The surface the binder covers belongs to acylphosphatase-1 from Drosophila, a small enzyme that hydrolyses acylphosphates. It combines an exposed loop, a neighbouring helix rich in positive charge, and a second loop offering a nonpolar leucine. Every structure and every binding outcome described here is computed, and none has been measured in a laboratory.

The target sequence is: MATHNVHSCEFEVFGRVQGVNFRRHALRKAKTLGLRGWCMNSSRGTVKGYIEGRPAEMDVMKEWLRTTGSPLSSIEKVEFSSQRERDRYGYANFHIKPDPHENRPVHEGLGSSSSHHDSN
The starting binder sequence is: NESPFRISRRLFRRIRRLIRRRVREGRPNKRELFRDIMEMAGGRLSERQVADLLEDNLEESLEAEYAAILSQ

The predicted pose of the binder on its target:
């Protein structure tokens, strides 16, 4: 099969990229290009993720992440890292991962860290 | 002008706060939110842009509220 020349990288996009549907637009773009991986909102206000696929489609996705994004996004910069060639795909599709902070329960403690709070 | 209007930081924060508040009140209504956000924007955002904002922020707020409930 044609799994030679699978490239991969991680990315992080800076700017007004959370709350503007960036992740869903990235998902649609990646699926159209046949790329696999994931993206998520980070706790520092960025969108980060991982993409893998054929070099030409990887280049298209990287340019989209650098210059376009979602309609209301405002991209200040993008950083790519961990660029590698792979023998095979690591993922079956592209998906949106939840932000770890959004899913962290408050164990004991009590009602303090998830909020801001109402003071009484 | 080719680029779409950029949303001001203040308007963006007001929209996100409205959505979070409605979710915390327990009964977010997507149609009411859409209408209220369109009104708040005062023509500065298209219907498509408001739909994008609502989709992302409503889903995020619901996930956060669910996580908070599970931690109780």
């Amino acid at each position: 099969m044609a799994t030679h020349n699978v490239h991969s990288c991680e990315f992080e996009v800076f700017g007004r990229v959370q709350g503007v549907n960036f992740r869903r637009h990235a998902l649609r773009k990646a699926k159209t290009l046949g790329l696999r991986g994931w993206c998520m909102n980070s706790s520092r206000g960025t969108v980060k993720g991982y993409i893998e696929g054929r070099p030409a489609e990887m280049d298209v996705m990287k340019e989209w992440l650098r210059t376009t994004g979602s309609p209301l996004s405002s991209i200040e910069k993008v950083e790519f890292s961990s660029q590698r060639e792979r023998d095979r795909y690591g993922y079956a599709n592209f998906h949106i991962k939840p932000d770890p902070h959004e899913n962290r329960p408050v164990h004991e403690g009590l009602g303090s860290s998830s909020s801001h709070h109402d003071s009484n | 002008n080719e680029s779409p209007f950029r949303i001001s930081r203040r308007l963006f924060r007001r929209i996100r706060r409205l959505i979070r508040r409605r979710v915390r009140e327990g009964r977010p209504n997507k149609r009411e939110l859409f209408r209220d956000i369109m009104e708040m924007a005062g023509g500065r955002l298209s219907e498509r842009q408001v739909a994008d904002l609502l989709e992302d922020n409503l889903e995020e707020s619901l996930e956060a509220e669910y996580a908070a409930i599970l931690s109780q």

On the target, the first loop runs through Q18, G19, V20 and N21, the helix carries R23, R24, H25 and R28, and the second loop holds P71 and L72. In the starting model, the binder's helix 3 does most of the work. Its D52 hydrogen-bonds to the target's N21 and H25, E55 reaches N21 and forms a salt bridge with R24, D56 pairs with R23 and hydrogen-bonds to the loop's backbone, N57 hydrogen-bonds to the backbone of G19, and E59 pairs with R24. Q49 and L53 lie against L72. Elsewhere on the binder, F12 in helix 1 rests on G19 and V20, and the backbone of I7 hydrogen-bonds to R16. Each mutant below is compared with the best design so far, which at first is this starting design.

What's the binding outcome of M to R at position 38 together with A to S at position 41? Both residues sit in the binder's helix 2, and neither has a steady contact with the target.
Prediction: An improvement. The new R38 and S41 don't touch the target steadily either. The pose shifts, and the binder's L53 loses its contact with the target's V20, so the contacts don't explain the gain, and the two mutations can't be told apart. Both are carried forward.

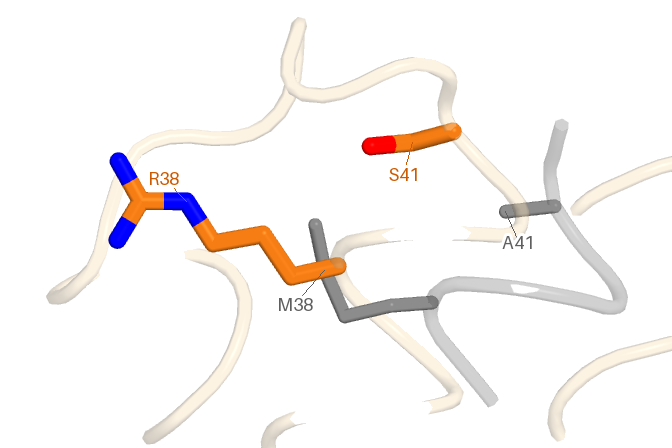
Close-up of M38R and A41S, with old side chains in gray and new ones in orange; no target residue is close enough to be drawn in blue. Dashes in these pictures mark polar contacts in a single prediction; the description keeps to bonds found in a majority of the models.

What's the effect of D to E at position 52 on binding to the target? In helix 3, D52 hydrogen-bonds to the target's N21 and H25 and lies against both.
Prediction: Negative. E52 keeps H25 but loses N21. The charge is the same, so the likely problem is the longer side chain. The best design so far keeps D52.

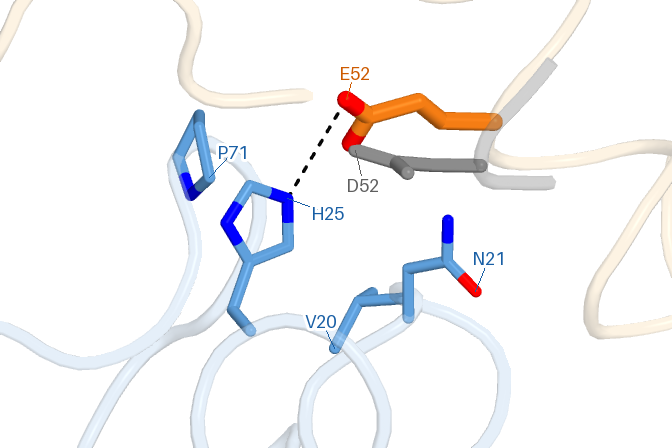
Close-up of D52E beside the target's V20, N21, H25 and P71.

Weaker or stronger: the binder with F to V at position 5 and F to D at position 12? F5, in the binder's first loop, makes only slight contact with the target's L72, while F12 in helix 1 covers R16, G19 and V20.
Prediction: Weaker, by a wide margin. The model settles on no reliable pose, so no new contacts can be read. Both mutations remove an aromatic ring, and F12D also puts a charge where a nonpolar surface was, which may be costly; the pair doesn't show which matters more. Neither is kept.

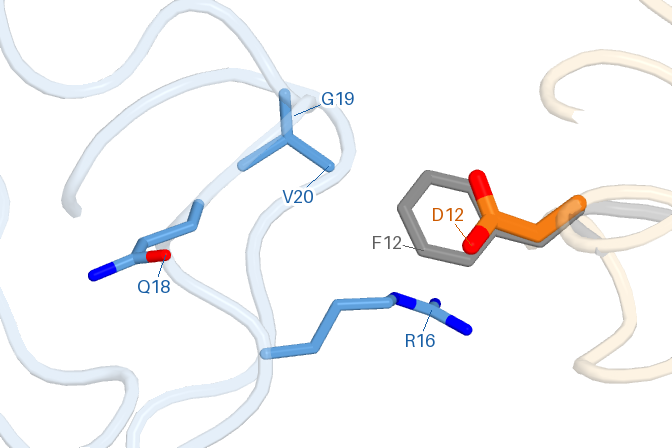
Close-up of F12D, laid onto the earlier design's pose, near the target's R16, Q18, G19 and V20.

State how the substitutions D to Y at position 52 and A to T at position 67 alter the interaction between the binder and the target. D52 holds N21 and H25, and A67, further along helix 3, rests on the target's N103.
Prediction: The interaction is greatly diminished, and the pose is no longer trustworthy. Tyrosine is bulky and lacks aspartate's negative charge, a plausible reason for the loss, though A67T may contribute. The best design so far is unchanged.

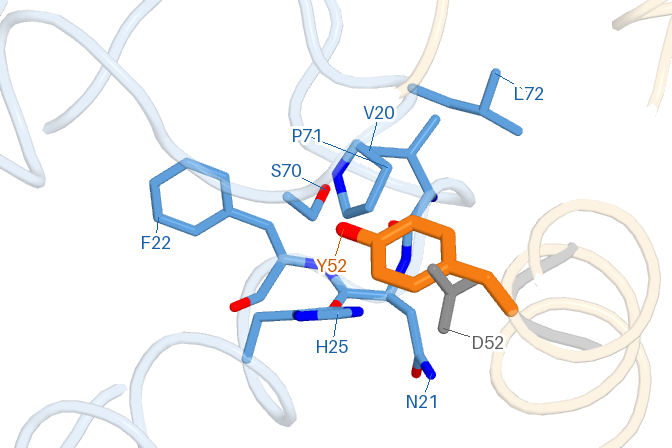
Close-up of D52Y, laid onto the earlier design's pose, near the target's N21, H25, P71 and L72.

Is binding lost with E to M at position 55 and L to Y at position 70? E55 hydrogen-bonds to the target's N21 and forms a salt bridge with R24; L70, near the end of helix 3, has no steady contact.
Prediction: Yes, binding declines. M55 has no steady contact, Y70 gains none, and the pose shifts so that the binder's R48 sits near the target's R28, positive beside positive. Methionine can't replace the lost negative charge, which probably hurts, but the effect of L70Y isn't isolated. Both mutations are dropped.

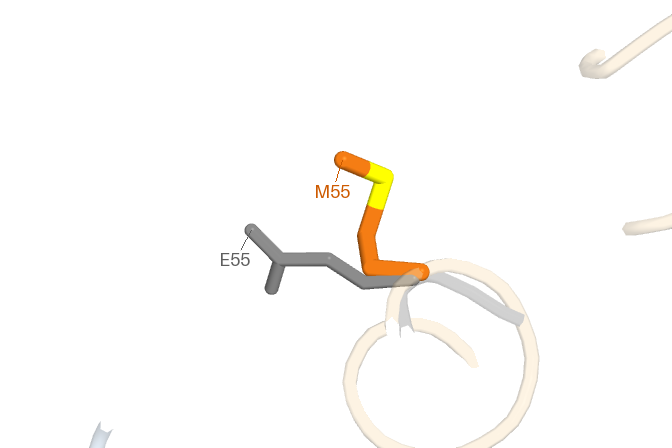
Close-up of E55M, with the old binder laid onto the new pose; no target residue is close enough to be drawn.

Sort D to P at position 52 into one of three bins: stronger binder, weaker binder, or no change. The residue being replaced bonds to N21 and H25 from within helix 3.
Prediction: Weaker binder, and by a large step. No dependable pose emerges. Proline has no acid group and tends to disrupt a helix, so either effect could be responsible. D52 stays.

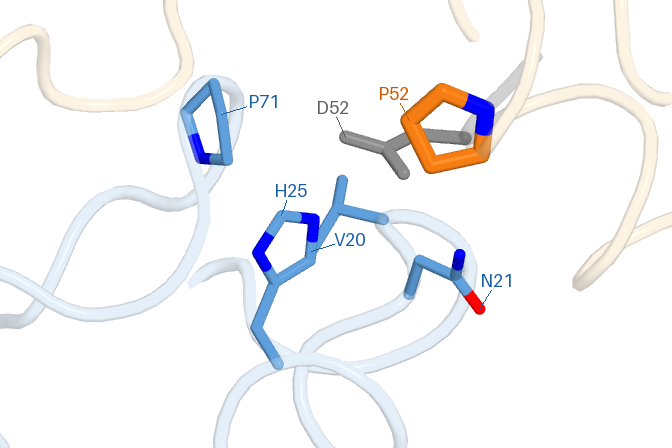
Close-up of D52P, laid onto the earlier design's pose, near the target's V20, N21, H25 and P71.

What's the binding outcome of L to R at position 53 together with E to Q at position 55? L53 lies against the target's L72, and E55 pairs with R24 and hydrogen-bonds to N21.
Prediction: A large reduction, with no reliable pose. One mutation puts a charge against a nonpolar leucine, and the other removes the charge that pairs with an arginine. Either could plausibly do harm, and this mutant can't apportion the blame. Neither is carried forward.

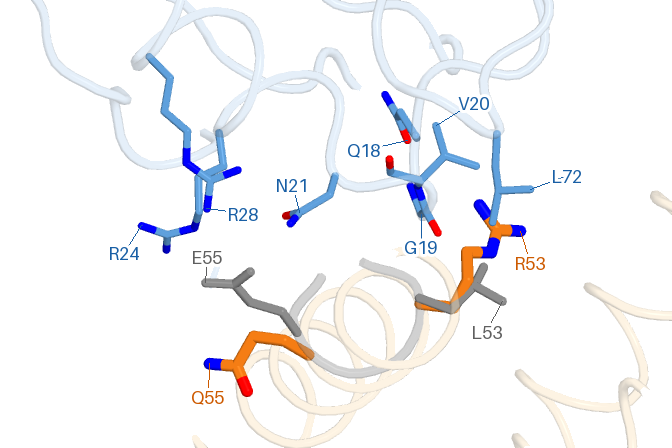
Close-up of L53R and E55Q, laid onto the earlier design's pose, near the target's N21, R24, R28 and L72.

What's the effect of E to D at position 55 on binding to the target? The old residue's contacts are again N21 and R24, and this time nothing else changes.
Prediction: Negative. D55 makes only a faint contact with R24, and the pose shifts. The negative charge remains, so the shorter side chain probably falls short. E55 is retained.

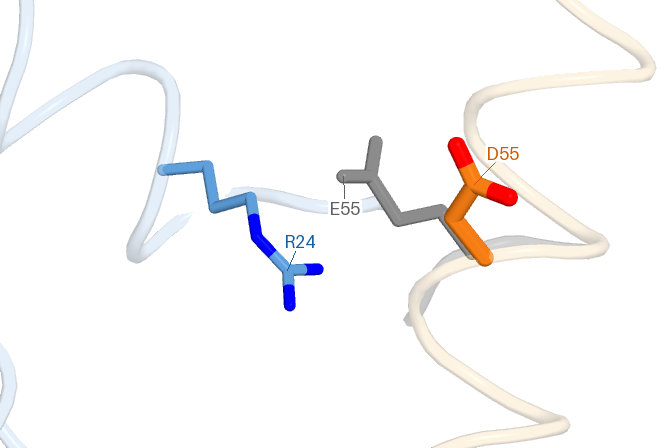
Close-up of E55D, with the old binder laid onto the new pose, beside the target's R24.

Weaker or stronger: the binder with I to S at position 7? I7 sits in the binder's first loop, where its backbone hydrogen-bonds to the target's R16 and the residue lies against L72.
Prediction: Weaker, and much so, without a credible pose. Serine still has a backbone to offer, so the likelier loss is the nonpolar side chain next to L72. The best design so far keeps I7.

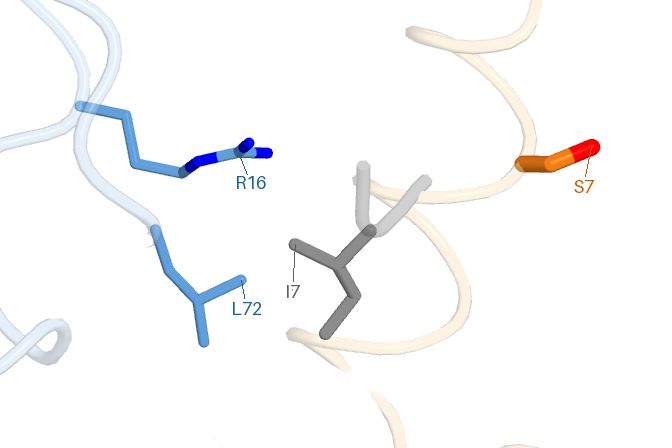
Close-up of I7S, laid onto the earlier design's pose, near the target's R16 and L72.

State how the substitutions Q to M at position 49 and D to T at position 52 alter the interaction between the binder and the target. Q49 lies against L72, one helical turn before D52 with its bonds to N21 and H25.
Prediction: The interaction is strongly diminished, and the pose can't be relied on. Threonine is short like aspartate but uncharged, which may matter near H25. What Q49M does by itself stays unknown. Both are discarded.

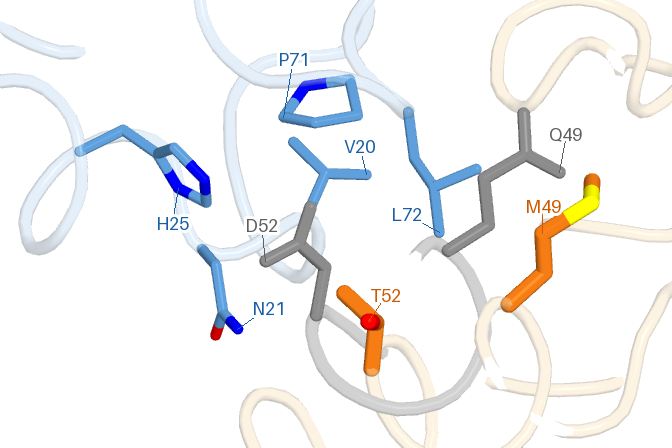
Close-up of Q49M and D52T near the target's V20, N21, H25, P71 and L72.

Is binding lost with Q to H at position 49? Q49 rests on the target's L72.
Prediction: No, it's gained. H49 touches the same leucine, so the list of contacts doesn't explain the difference; a ring may simply cover a nonpolar neighbour better than an amide does. H49 joins R38 and S41 in the best design so far.

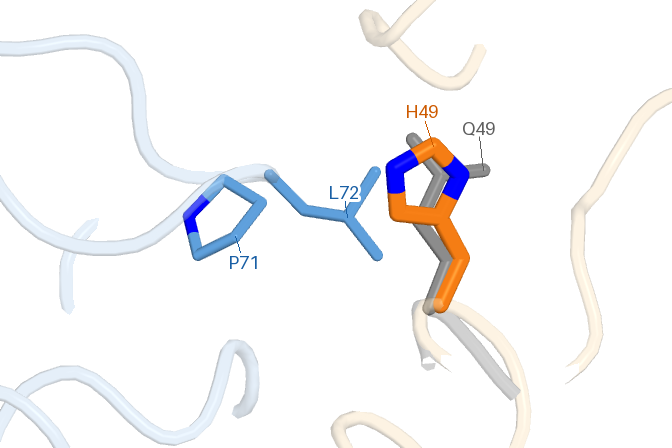
Close-up of Q49H beside the target's P71 and L72.

Sort S to G at position 3 with D to E at position 52 into one of three bins: stronger binder, weaker binder, or no change. S3, near the start of the chain, has no steady contact; D52 holds N21 and H25.
Prediction: Weaker binder. E52 keeps both partners, G3 touches nothing steadily, and the binder's F5 even settles against L72. The contacts therefore don't account for the drop, and the pair leaves its source open. Neither mutation is kept.

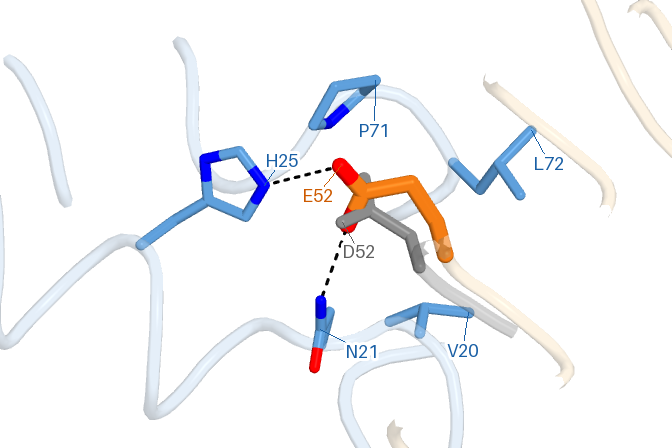
Close-up of D52E near the target's V20, N21, H25, P71 and L72.

What's the binding outcome of D to E at position 52 alone, now alongside H49? D52 still bonds to N21 and H25.
Prediction: A reduction. E52 retains both partners, and the binder's E60 gains a hydrogen bond to the target's N41, yet the mutant falls behind. The extra length may fit less comfortably, though the contacts don't show it. D52 remains.

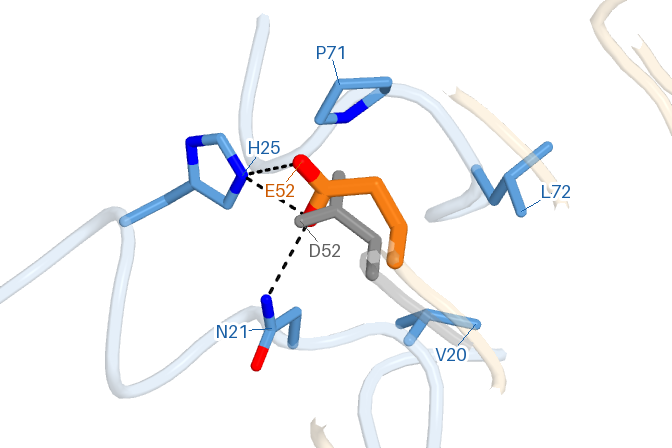
Close-up of D52E, tested alone, near the target's V20, N21, H25, P71 and L72.

What's the effect of F to V at position 5 on binding to the target? F5 lightly touches P71 and L72.
Prediction: Negative, and strongly so. V5 keeps only a slight contact with L72. Valine is smaller and has no ring, so it probably covers less of this loop, but such a small change in contact hardly explains so large a drop. F5 stays.

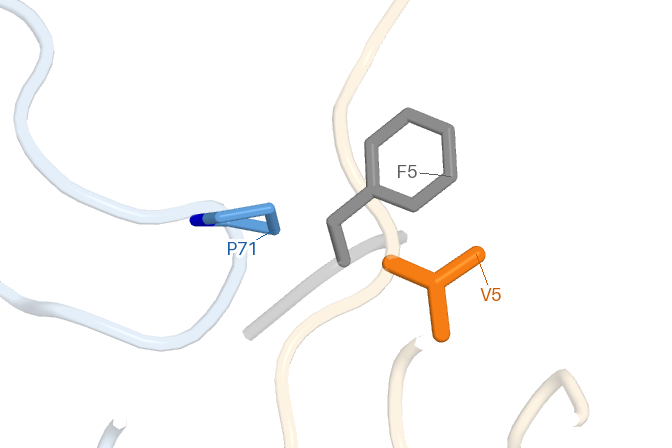
Close-up of F5V beside the target's P71.

Weaker or stronger: the binder with S to H at position 8? S8, in the first loop, grazes the target's R16.
Prediction: Weaker, by a large margin, with no pose to trust. Histidine is much bulkier than serine, so crowding is a reasonable guess. The best design so far keeps S8.

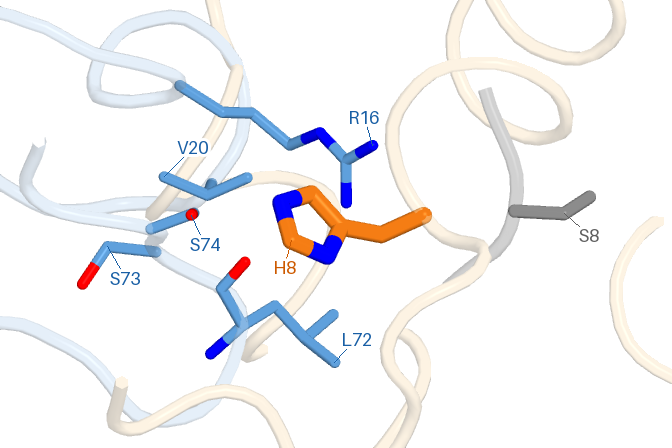
Close-up of S8H, laid onto the earlier design's pose, near the target's R16, V20, L72, S73 and S74.

State how the substitutions D to E at position 52 and Y to R at position 66 alter the interaction between the binder and the target. D52 bonds to N21 and H25, while Y66, late in helix 3, lightly meets the target's E102.
Prediction: The interaction is diminished. E52 still hydrogen-bonds to both partners but lies against H25 alone, and R66 finds no steady contact, despite the acid nearby. F5 gains L72 and E60 gains N41, without rescuing the mutant. D52E is unfavorable alone, so Y66R needn't be at fault. Neither is adopted.

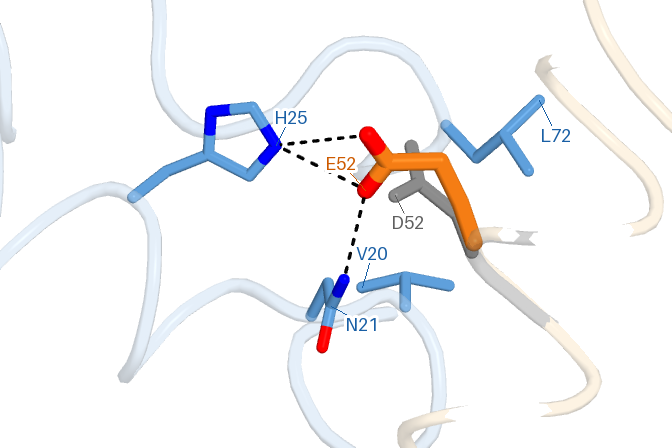
Close-up of D52E, with the old binder laid onto the new pose, near the target's V20, N21, H25 and L72.

Is binding lost with F to V at position 5 and D to E at position 52? F5 lightly touches P71 and L72, and D52 bonds to N21 and H25.
Prediction: Yes, binding declines. V5 now rests on L72, while E52 lies against N21 and H25 but hydrogen-bonds only to H25. The drop is smaller than the one predicted for F5V alone, so the two effects don't simply add, and the contacts don't settle why. The best design so far stands.

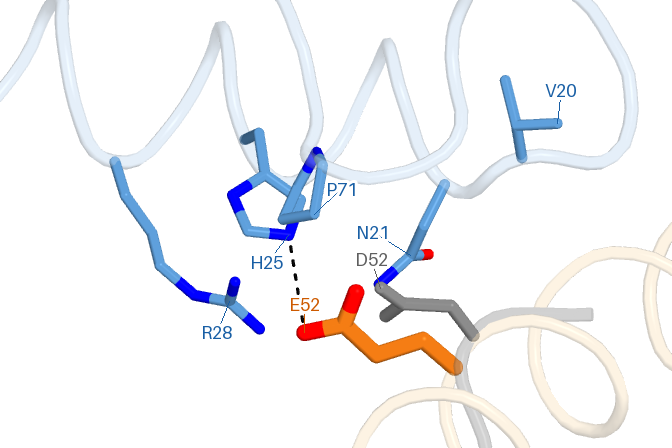
Close-up of D52E, from the mutant that also carries F5V, near the target's V20, N21, H25, R28 and P71.

The overall best design carries M38R, A41S and Q49H, and is predicted to bind far better than the starting design, with a confidently modelled interface.
The final binder sequence is: NESPFRISRRLFRRIRRLIRRRVREGRPNKRELFRDIREMSGGRLSERHVADLLEDNLEESLEAEYAAILSQ

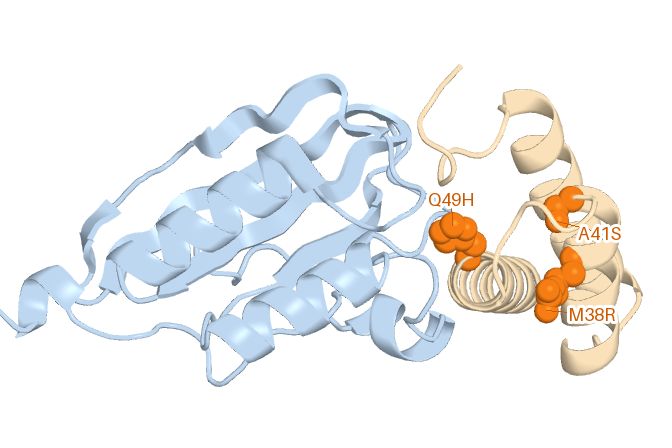
The whole final complex, with the target in pale blue, the binder in pale orange, and the side chains that differ from the start shown as orange spheres.

What does this target want from a binder? The predictions favor a helix that presents acids to the first loop and the basic helix. Position 52 wants a short, negatively charged side chain: glutamate is weaker each time it appears, proline fails badly alone, and tyrosine and threonine fail badly in company. Position 55 wants an acid with glutamate's reach, since aspartate falls short; methionine and glutamine also lose, though only in paired mutants. D56, N57 and E59 hold the loop backbone, R23 and R24 in the final model, but no mutation tests them.

Around L72, the predictions favor nonpolar or aromatic side chains: isoleucine at 7, phenylalanine at 5 and histidine at 49. Leucine at 53 and phenylalanine at 12 look sensible too, although their replacements are tested only alongside other mutations. Position 8 favors small serine over bulky histidine. The things to avoid are lost negative charge facing the arginines, polar or charged groups against L72, and bulk in tight places. The helpful pair at 38 and 41 adds a caution: positions without steady target contact can still shift a prediction, for reasons the contacts don't reveal.